The binder covered a patch of a gammaproteobacterial nicotinamide-nucleotide amidohydrolase family protein where an exposed β-strand runs between helical surfaces. The patch offered backbone groups for hydrogen bonding, flanked by nonpolar and charged side chains. All structures and binding effects described here were computed, and however plausible, none was measured.

Target sequence: MRLARSRLCAEAVHRLAEQAKALGQTLVEQNLQLVLAESCTGGWVAKVCTDVPGSSQWLDYGIVSYSNSAKERLLGVSQKTLESKGAVSKETALEMAHGAIAGQPDRLAIAITGIAGPGGGSAEKPVGLVWFAWVLDGHWADAESVIFKGNRENIRQSSVEFALKGALDRVMNLKIR

Starting design, a 63-residue minibinder: MRIIRVRFQDREFLVRVDDNGNTKTYYWAKDGTIYDVIVDKDGKVWLKNDDTGEEEEAEIISE

The two are predicted to dock like this:
Amino acid sequence: MRLARSRLCAEAVHRLAEQAKALGQTLVEQNLQLVLAESCTGGWVAKVCTDVPGSSQWLDYGIVSYSNSAKERLLGVSQKTLESKGAVSKETALEMAHGAIAGQPDRLAIAITGIAGPGGGSAEKPVGLVWFAWVLDGHWADAESVIFKGNRENIRQSSVEFALKGALDRVMNLKIR
Amino acid sequence: MRIIRVRFQDREFLVRVDDNGNTKTYYWAKDGTIYDVIVDKDGKVWLKNDDTGEEEEAEIISE
């Protein structure tokens, strides 16, 4: 049991590292940099990205906006959005991503805000609900939610993987030589 | 998945459409207004103002 769990954790670490490496290679090829706005993932996306040697070529910065006040002050998320839609919403994720870009050109933003649990859920927004945004000015501003299963670590890890896959899928179609 | 290049107001952007004809793309206007993007069954692209609910047709540049 404990040995099988250890091997599964190692496989997840390897998979995330491969995703980050692929994303970084694509970003460099497209002359883009990555910016991050994390909440429930607590900097895990940034950590996975910085594990890749040479990531300073494509990762610009990550902002961990764990409180509503941080979302407002650091990312410009409006107080009305937080009050009317909540921190875990389409609108907040999009505002977090746009705030992370801060008007800079050639930046892909990933925003993640969700309810990793075990508490904090409601009938309308259950534990496991995570909103994502992927924004590249002049191309698209996409948002999507998923309700992940599992414990707090499972939800956070799945969120990291989903964010990286979503980013890679979106920039792979932008390869231009 | 397919990508539609669209012009609305003074900007172009890309709409990503899945195999079921749905999109998760939004338009963020300079004034901060968010528009839902709707691709209808005739292939036309509409932008719905989140604040007013009004819909305007966008110009398709390429598919």

In the starting model, binder residues L14, Y26 and K24 made backbone hydrogen bonds to the target strand at H139, A141 and A143, respectively. On one side, binder Y26, W28 and I34 lay against the target helix carrying L94, and binder D36 formed a salt bridge with target K90. On the other, binder R16 reached target D142, D169 and R170. A script chose the changes, and each mutant was compared with the best design so far, called the reference.

The first mutant combined T25H and W28T. Binder T25, in a loop, had hydrogen-bonded to target D142, while W28, on the binder's third strand, had rested against target L94, E95 and H98. With these changes, the complex was predicted to form far less readily. The binder could not be placed reliably on the target. Loss of either the hydrogen bond or the aromatic packing could have been responsible, and the starting design remained the reference.

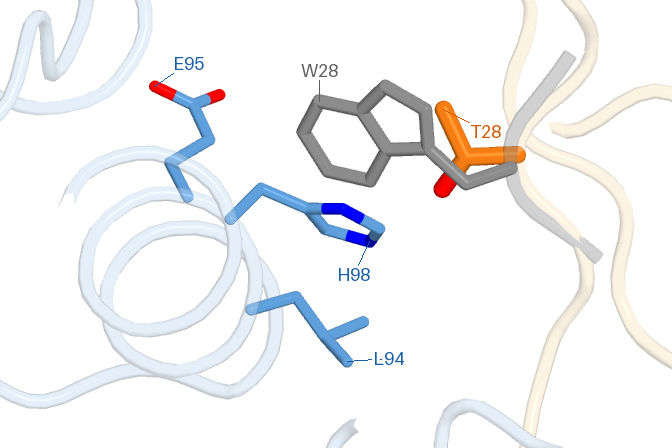
W28T laid onto the reference pose near target L94, E95 and H98, with the old side chain gray, the new one orange and target residues blue. Each close-up shows one of several predicted models, with close polar atoms joined by dashes; the discussion ignores those that don't recur across predictions.

Y26E replaced a binder loop tyrosine that lay against target K90, L94 and A143. In predicted binding, the advantage went to the reference. The mutant had no well-defined binding mode. A charged carboxylate was probably a poor substitute for a ring covering leucine, alanine and the aliphatic part of a lysine.

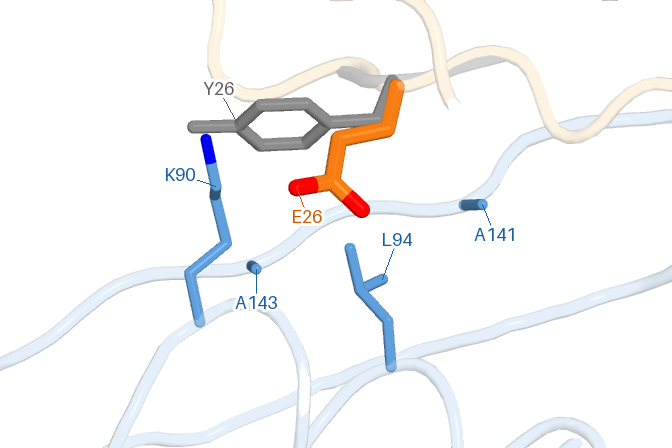
Y26E superimposed on the reference pose, with target K90, L94, A141 and A143.

M1H altered the start of the binder's first strand, where methionine had no persistent contact with the target. Following this change, the target was expected to be bound about as well as by the reference. The histidine touched target N173, but this peripheral contact apparently added little, and the change was not kept.

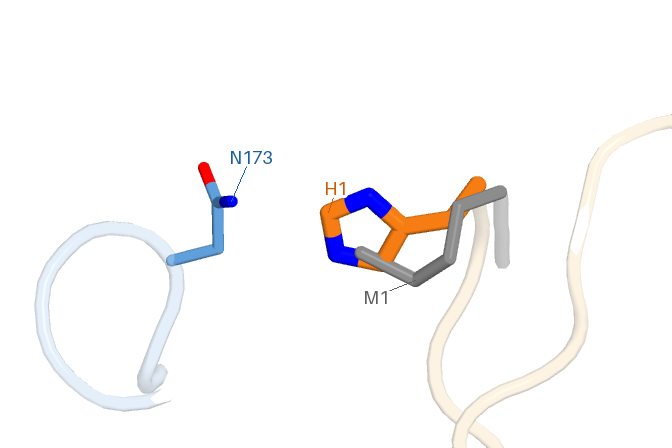
M1H beside target N173.

T25Q put a longer polar side chain in place of the binder threonine that hydrogen-bonded to target D142. The prediction marked this mutant as probably a much worse binder, and gave it no dependable pose. Glutamine can also form hydrogen bonds, so the result suggested that the reach and geometry of the donor mattered, beyond polarity alone.

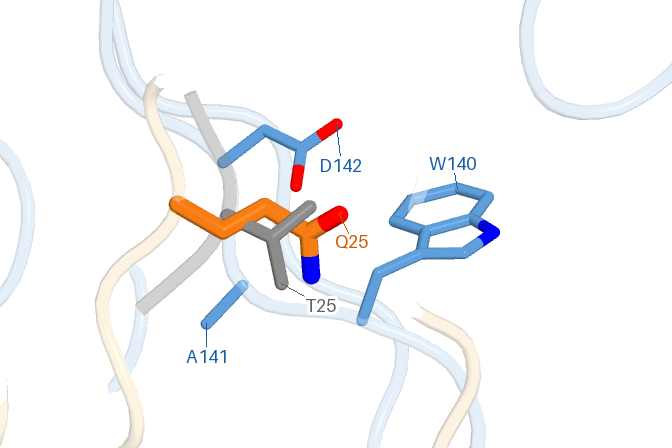
T25Q laid onto the reference pose, with target W140, A141 and D142.

Y26A removed the binder ring that covered target K90, L94 and A143, leaving a methyl group. Once the binder carried this change, its modelled complex formed far less readily, and its position was uncertain. Alanine retains the backbone groups that had bonded to target A141, which pointed to lost side-chain packing as the likely cause.

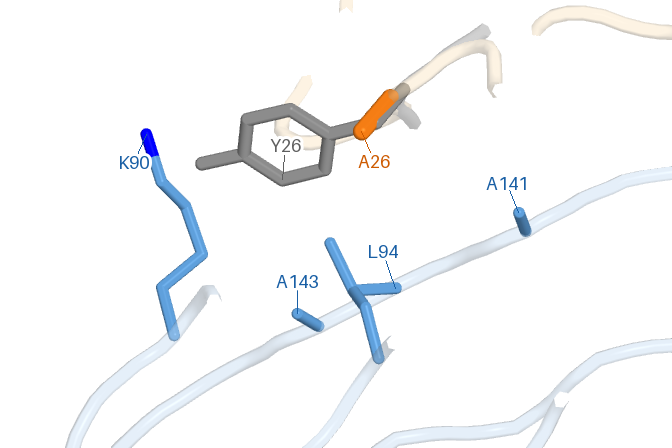
Y26A overlaid on the reference pose near target K90, L94, A141 and A143.

K24A shortened a binder loop lysine that touched target E144 and made a backbone hydrogen bond to target A143. Against the reference, predicted binding was a tie. Alanine preserved both interactions, suggesting that the long, charged side chain was dispensable here. The reference kept its lysine.

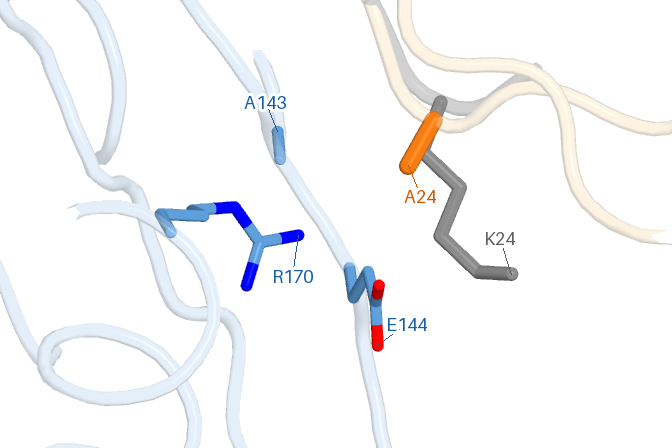
K24A with target A143, E144 and R170.

The next mutant paired R16Y with D50S. R16, on the binder's second strand, had formed salt bridges with target D142 and D169 while lying against the like-charged R170. Binder D50, in a loop, had sat close to another acid, target E91. After these changes, the target was predicted to be bound much more weakly than by the reference. No reliable arrangement emerged. The lost salt bridges were a plausible cause, although this mutant alone could not separate the two changes.

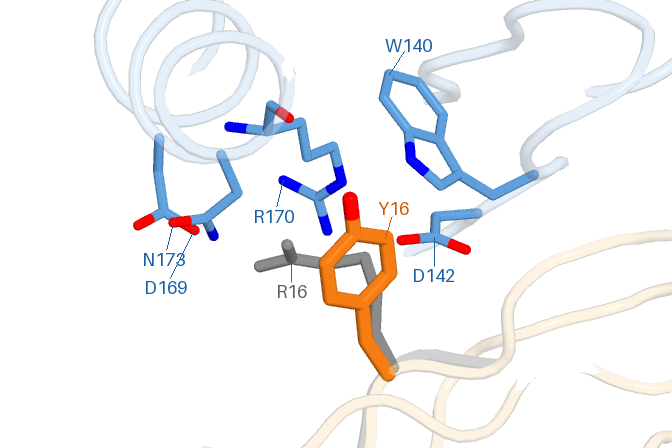
R16Y placed on the reference pose among target W140, D142, D169, R170 and N173.

Y26D introduced a short acid where the binder tyrosine had contacted target K90, L94 and A143. It was computed to be a probably worse binder, and its contacts could not be assigned with confidence. As with glutamate and alanine, loss of the ring was the simplest explanation. Both acids fared less badly than alanine, perhaps owing to the nearby positive charge of target K90, but no dependable structure supported that idea.

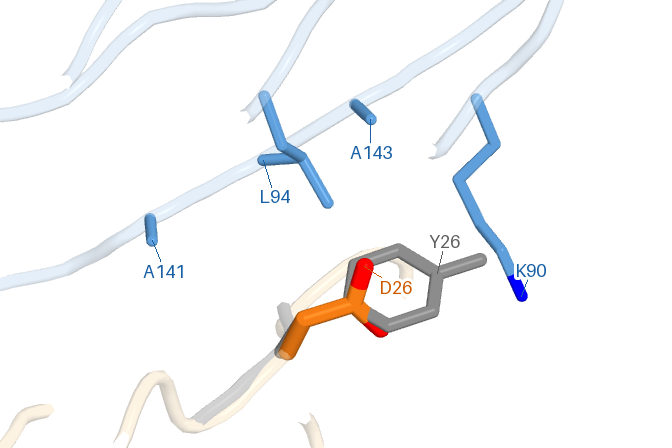
Y26D superimposed on the reference pose, with target K90, L94, A141 and A143.

T25V exchanged the hydroxyl of binder T25, the hydrogen-bond partner of target D142, for a methyl group. With valine in place, the complex was expected to form far less readily. The model did not settle on a binding mode. Because valine nearly matches threonine in size and shape, the result implicated the hydroxyl itself.

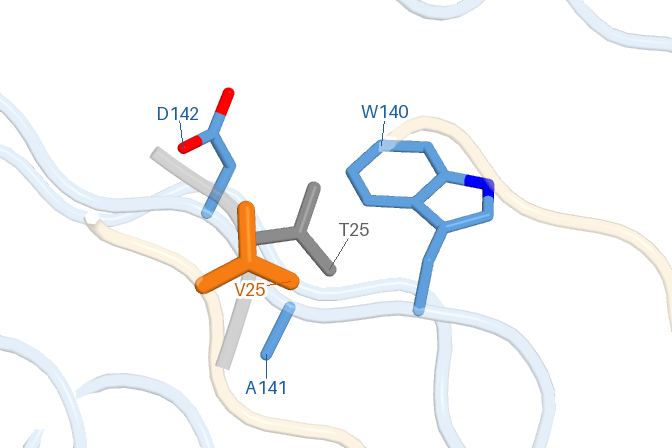
T25V near target W140, A141 and D142.

T25S and Y26F were then made together. The first removed a methyl group from the binder residue bonded to target D142, and the second removed the hydroxyl from the ring lying on target K90, L94 and A143. In predicted binding, the advantage went to the mutant, which became the reference. Both new residues kept the contacts of their predecessors. Elsewhere, binder I3 and L14 gained contact with target L174, and L14 no longer packed against target H139. The binder may have settled slightly differently, but neither change could be credited from this comparison alone.

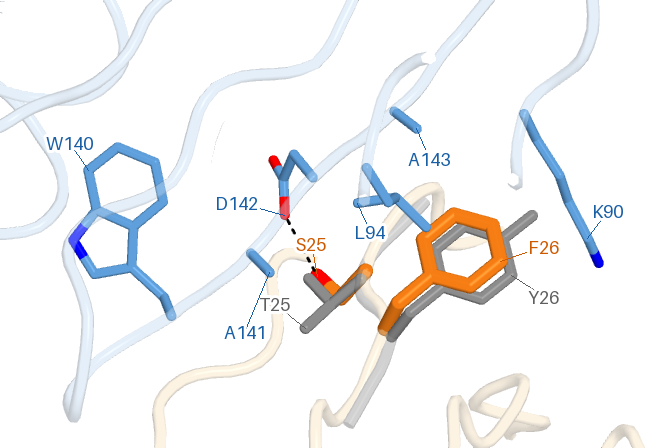
T25S and Y26F with target K90, L94, W140, A141, D142 and A143.

F26Y restored the hydroxyl to the binder ring that contacted target K90, L94 and A143, leaving binder S25 in place. Following this change, the target was predicted to be bound about as well as by the reference. The contacts were unchanged, and phenylalanine was retained. Since the two rings appeared interchangeable, the preceding gain probably came from T25S, although its unchanged hydrogen bond did not explain why.

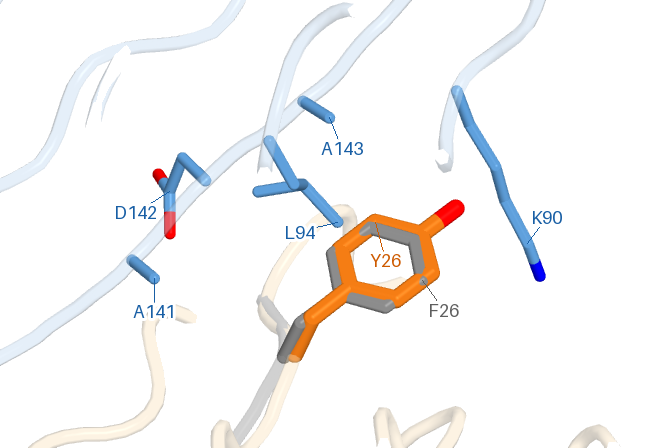
F26Y with target K90, L94, A141, D142 and A143.

W28S put a small polar residue in place of the binder tryptophan that had rested on target L94, E95 and H98. The calculation classed it as probably a much worse binder, with no trustworthy placement. Serine presumably left this partly nonpolar surface uncovered, as threonine may have done in the first mutant.

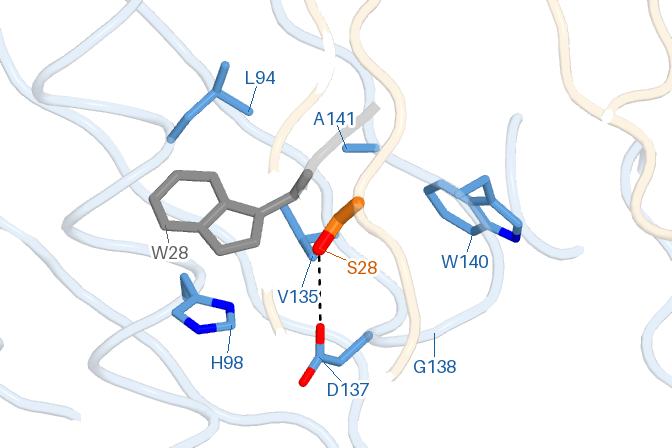
W28S with surrounding target residues, including L94, H98, V135 and A141.

K24Y and F26W brought bulkier groups into the same binder loop. K24 had contacted target A143 and E144, and F26 had lain against target K90, L94 and A143. With both changes, the modelled complex formed far less readily and lacked a well-defined geometry. Either ring might have crowded the loop where it paired with the target strand, but their effects were not separated.

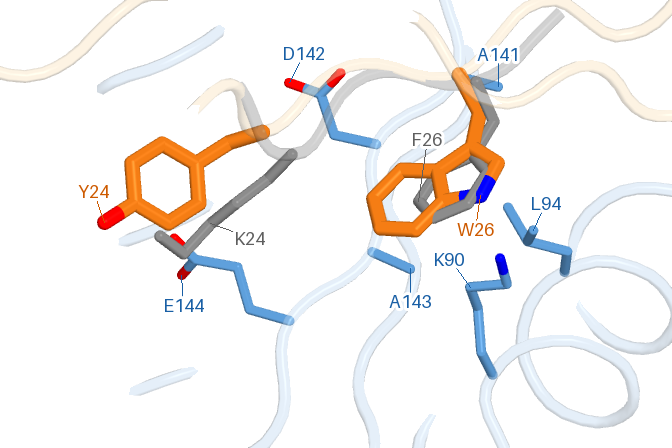
K24Y and F26W near target K90, L94 and A141 to E144.

D50S, now made alone, removed the binder's negative charge near target E91. The comparison of predicted binding ended in a tie, and aspartate was kept. Serine made no lasting contact with the target, so any repulsion it relieved was probably minor. This also pointed to R16Y as the damaging change in the earlier pair, although that pair had been made on a different reference.

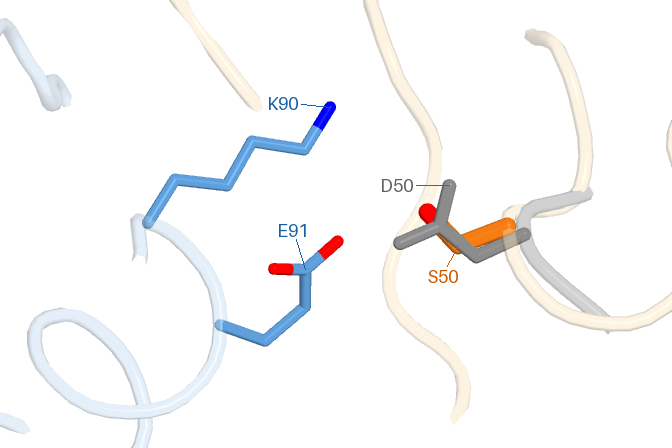
D50S with target K90 and E91.

K24V placed a β-branched residue at the binder position that touched target E144 and bonded through its backbone to target A143. After this change, the target was expected to be bound far more weakly than by the reference. The binder could not be positioned with confidence. Alanine had been tolerated in the starting design, so loss of charge was an unlikely sole explanation. Branching next to the backbone may instead have disfavored the loop conformation needed for pairing.

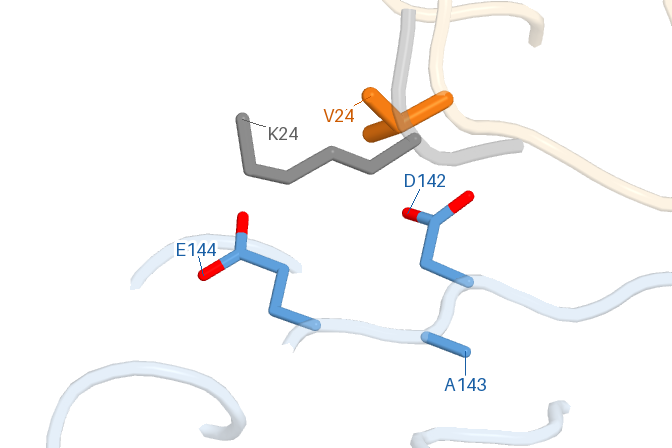
K24V beside target D142, A143 and E144.

L14I moved the branch point of a side chain on the binder's second strand. The leucine had lain against target W140 and L174, with a backbone hydrogen bond to target H139. The prediction marked the mutant as probably a better binder, and it became the reference. Isoleucine kept these contacts, while binder R16 gained packing against target W140 and a hydrogen bond to the backbone of target R170. Isoleucine favors β-strands, and it may have steadied this one or left the neighboring arginine room to fit more closely.

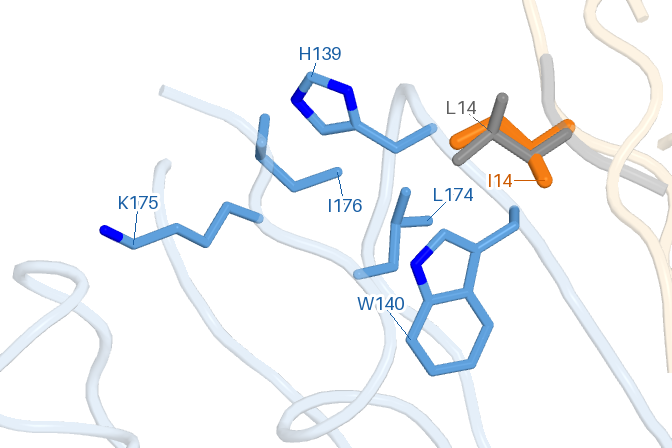
L14I with target H139, W140, L174, K175 and I176.

R16K was combined with K24Y. Binder R16 had formed a salt bridge with target D142, lain against target W140 and R170, and bonded to the R170 backbone. Binder K24 had contacted target A143 and E144. With these changes, the complex was predicted to form far less readily, and no reliable pose was found. Lysine keeps the charge but lacks arginine's flat, hydrogen-bonding guanidinium group, which may have mattered. However, K24Y had also been present in another strongly disfavored mutant and could have accounted for the loss by itself.

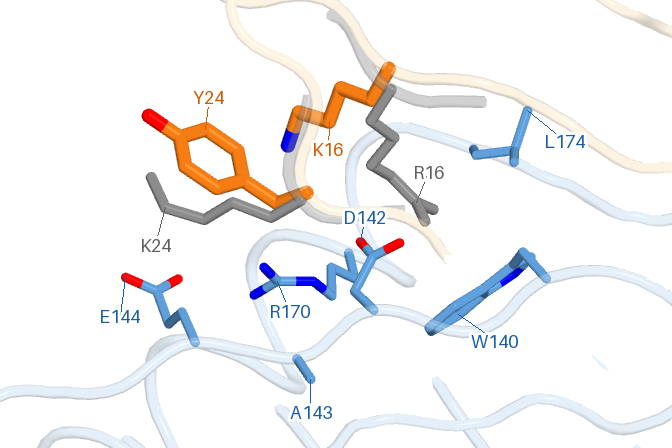
R16K and K24Y laid onto the reference pose, with target W140, D142, A143, E144, R170 and L174.

W28L substituted a smaller, aliphatic side chain for the binder tryptophan lying on target L94, E95 and H98. In predicted binding, a large advantage went to the mutant, and the change was kept. Leucine still touched target H98 but exchanged the other helix contacts for target V135 and A141, and binder K30 gained a backbone hydrogen bond to H98. Taken with the serine result, this suggested that the site needed nonpolar bulk, and that leucine fitted between the target's helix and strands better than the broad indole ring.

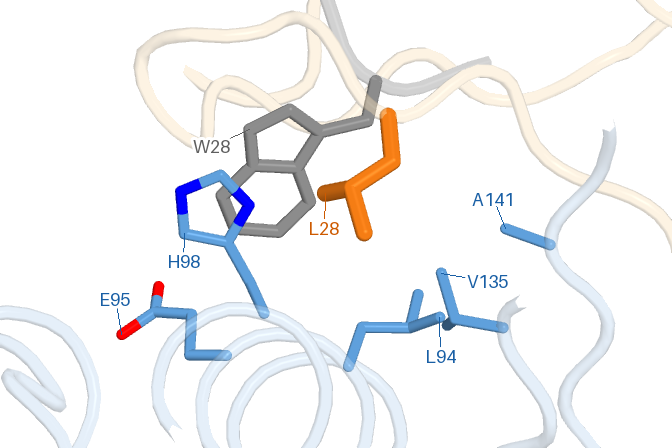
W28L with target L94, E95, H98, V135 and A141.

The best design overall carried L14I, T25S, Y26F and W28L. It was predicted to bind far better than the starting design, and its interface was modelled with confidence.

Final sequence: MRIIRVRFQDREFIVRVDDNGNTKSFYLAKDGTIYDVIVDKDGKVWLKNDDTGEEEEAEIISE

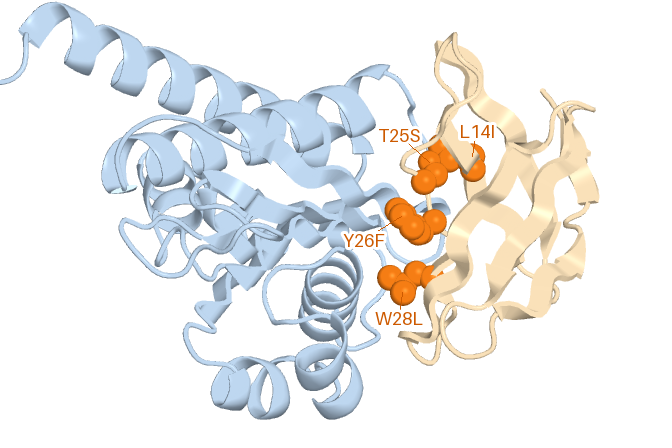
The whole final complex, with the target pale blue, the binder pale orange and the side chains that differ from the start shown as orange spheres.

Overall, the predictions favored a binder that paired its backbone with target H139, A141 and A143 through positions 14, 26 and 24, and supported that pairing with well-fitted nonpolar side chains. The preferred binder residues were isoleucine at 14 against target W140 and L174, phenylalanine or tyrosine at 26 over target K90, L94 and A143, and leucine at 28 against target H98, V135 and A141. Target D142 was best served by a short hydroxyl side chain at binder position 25, with serine apparently ahead of threonine, and by arginine at 16, though that residue was never changed alone. Binder I34 and D36 kept their contacts with the target helix but were not tested.

The predictions disfavored alanine or an acid at binder position 26, a small polar residue at 28, and a longer or hydroxyl-free side chain at 25. Position 24 accepted alanine as well as lysine, which formed a salt bridge with target E144 in the final model, but it did not accept valine. Tyrosine at 24 and tryptophan at 26 remained suspect, having appeared only in disfavored pairs. The changes tried at the rim, at binder positions 1 and 50, made little difference to predicted binding.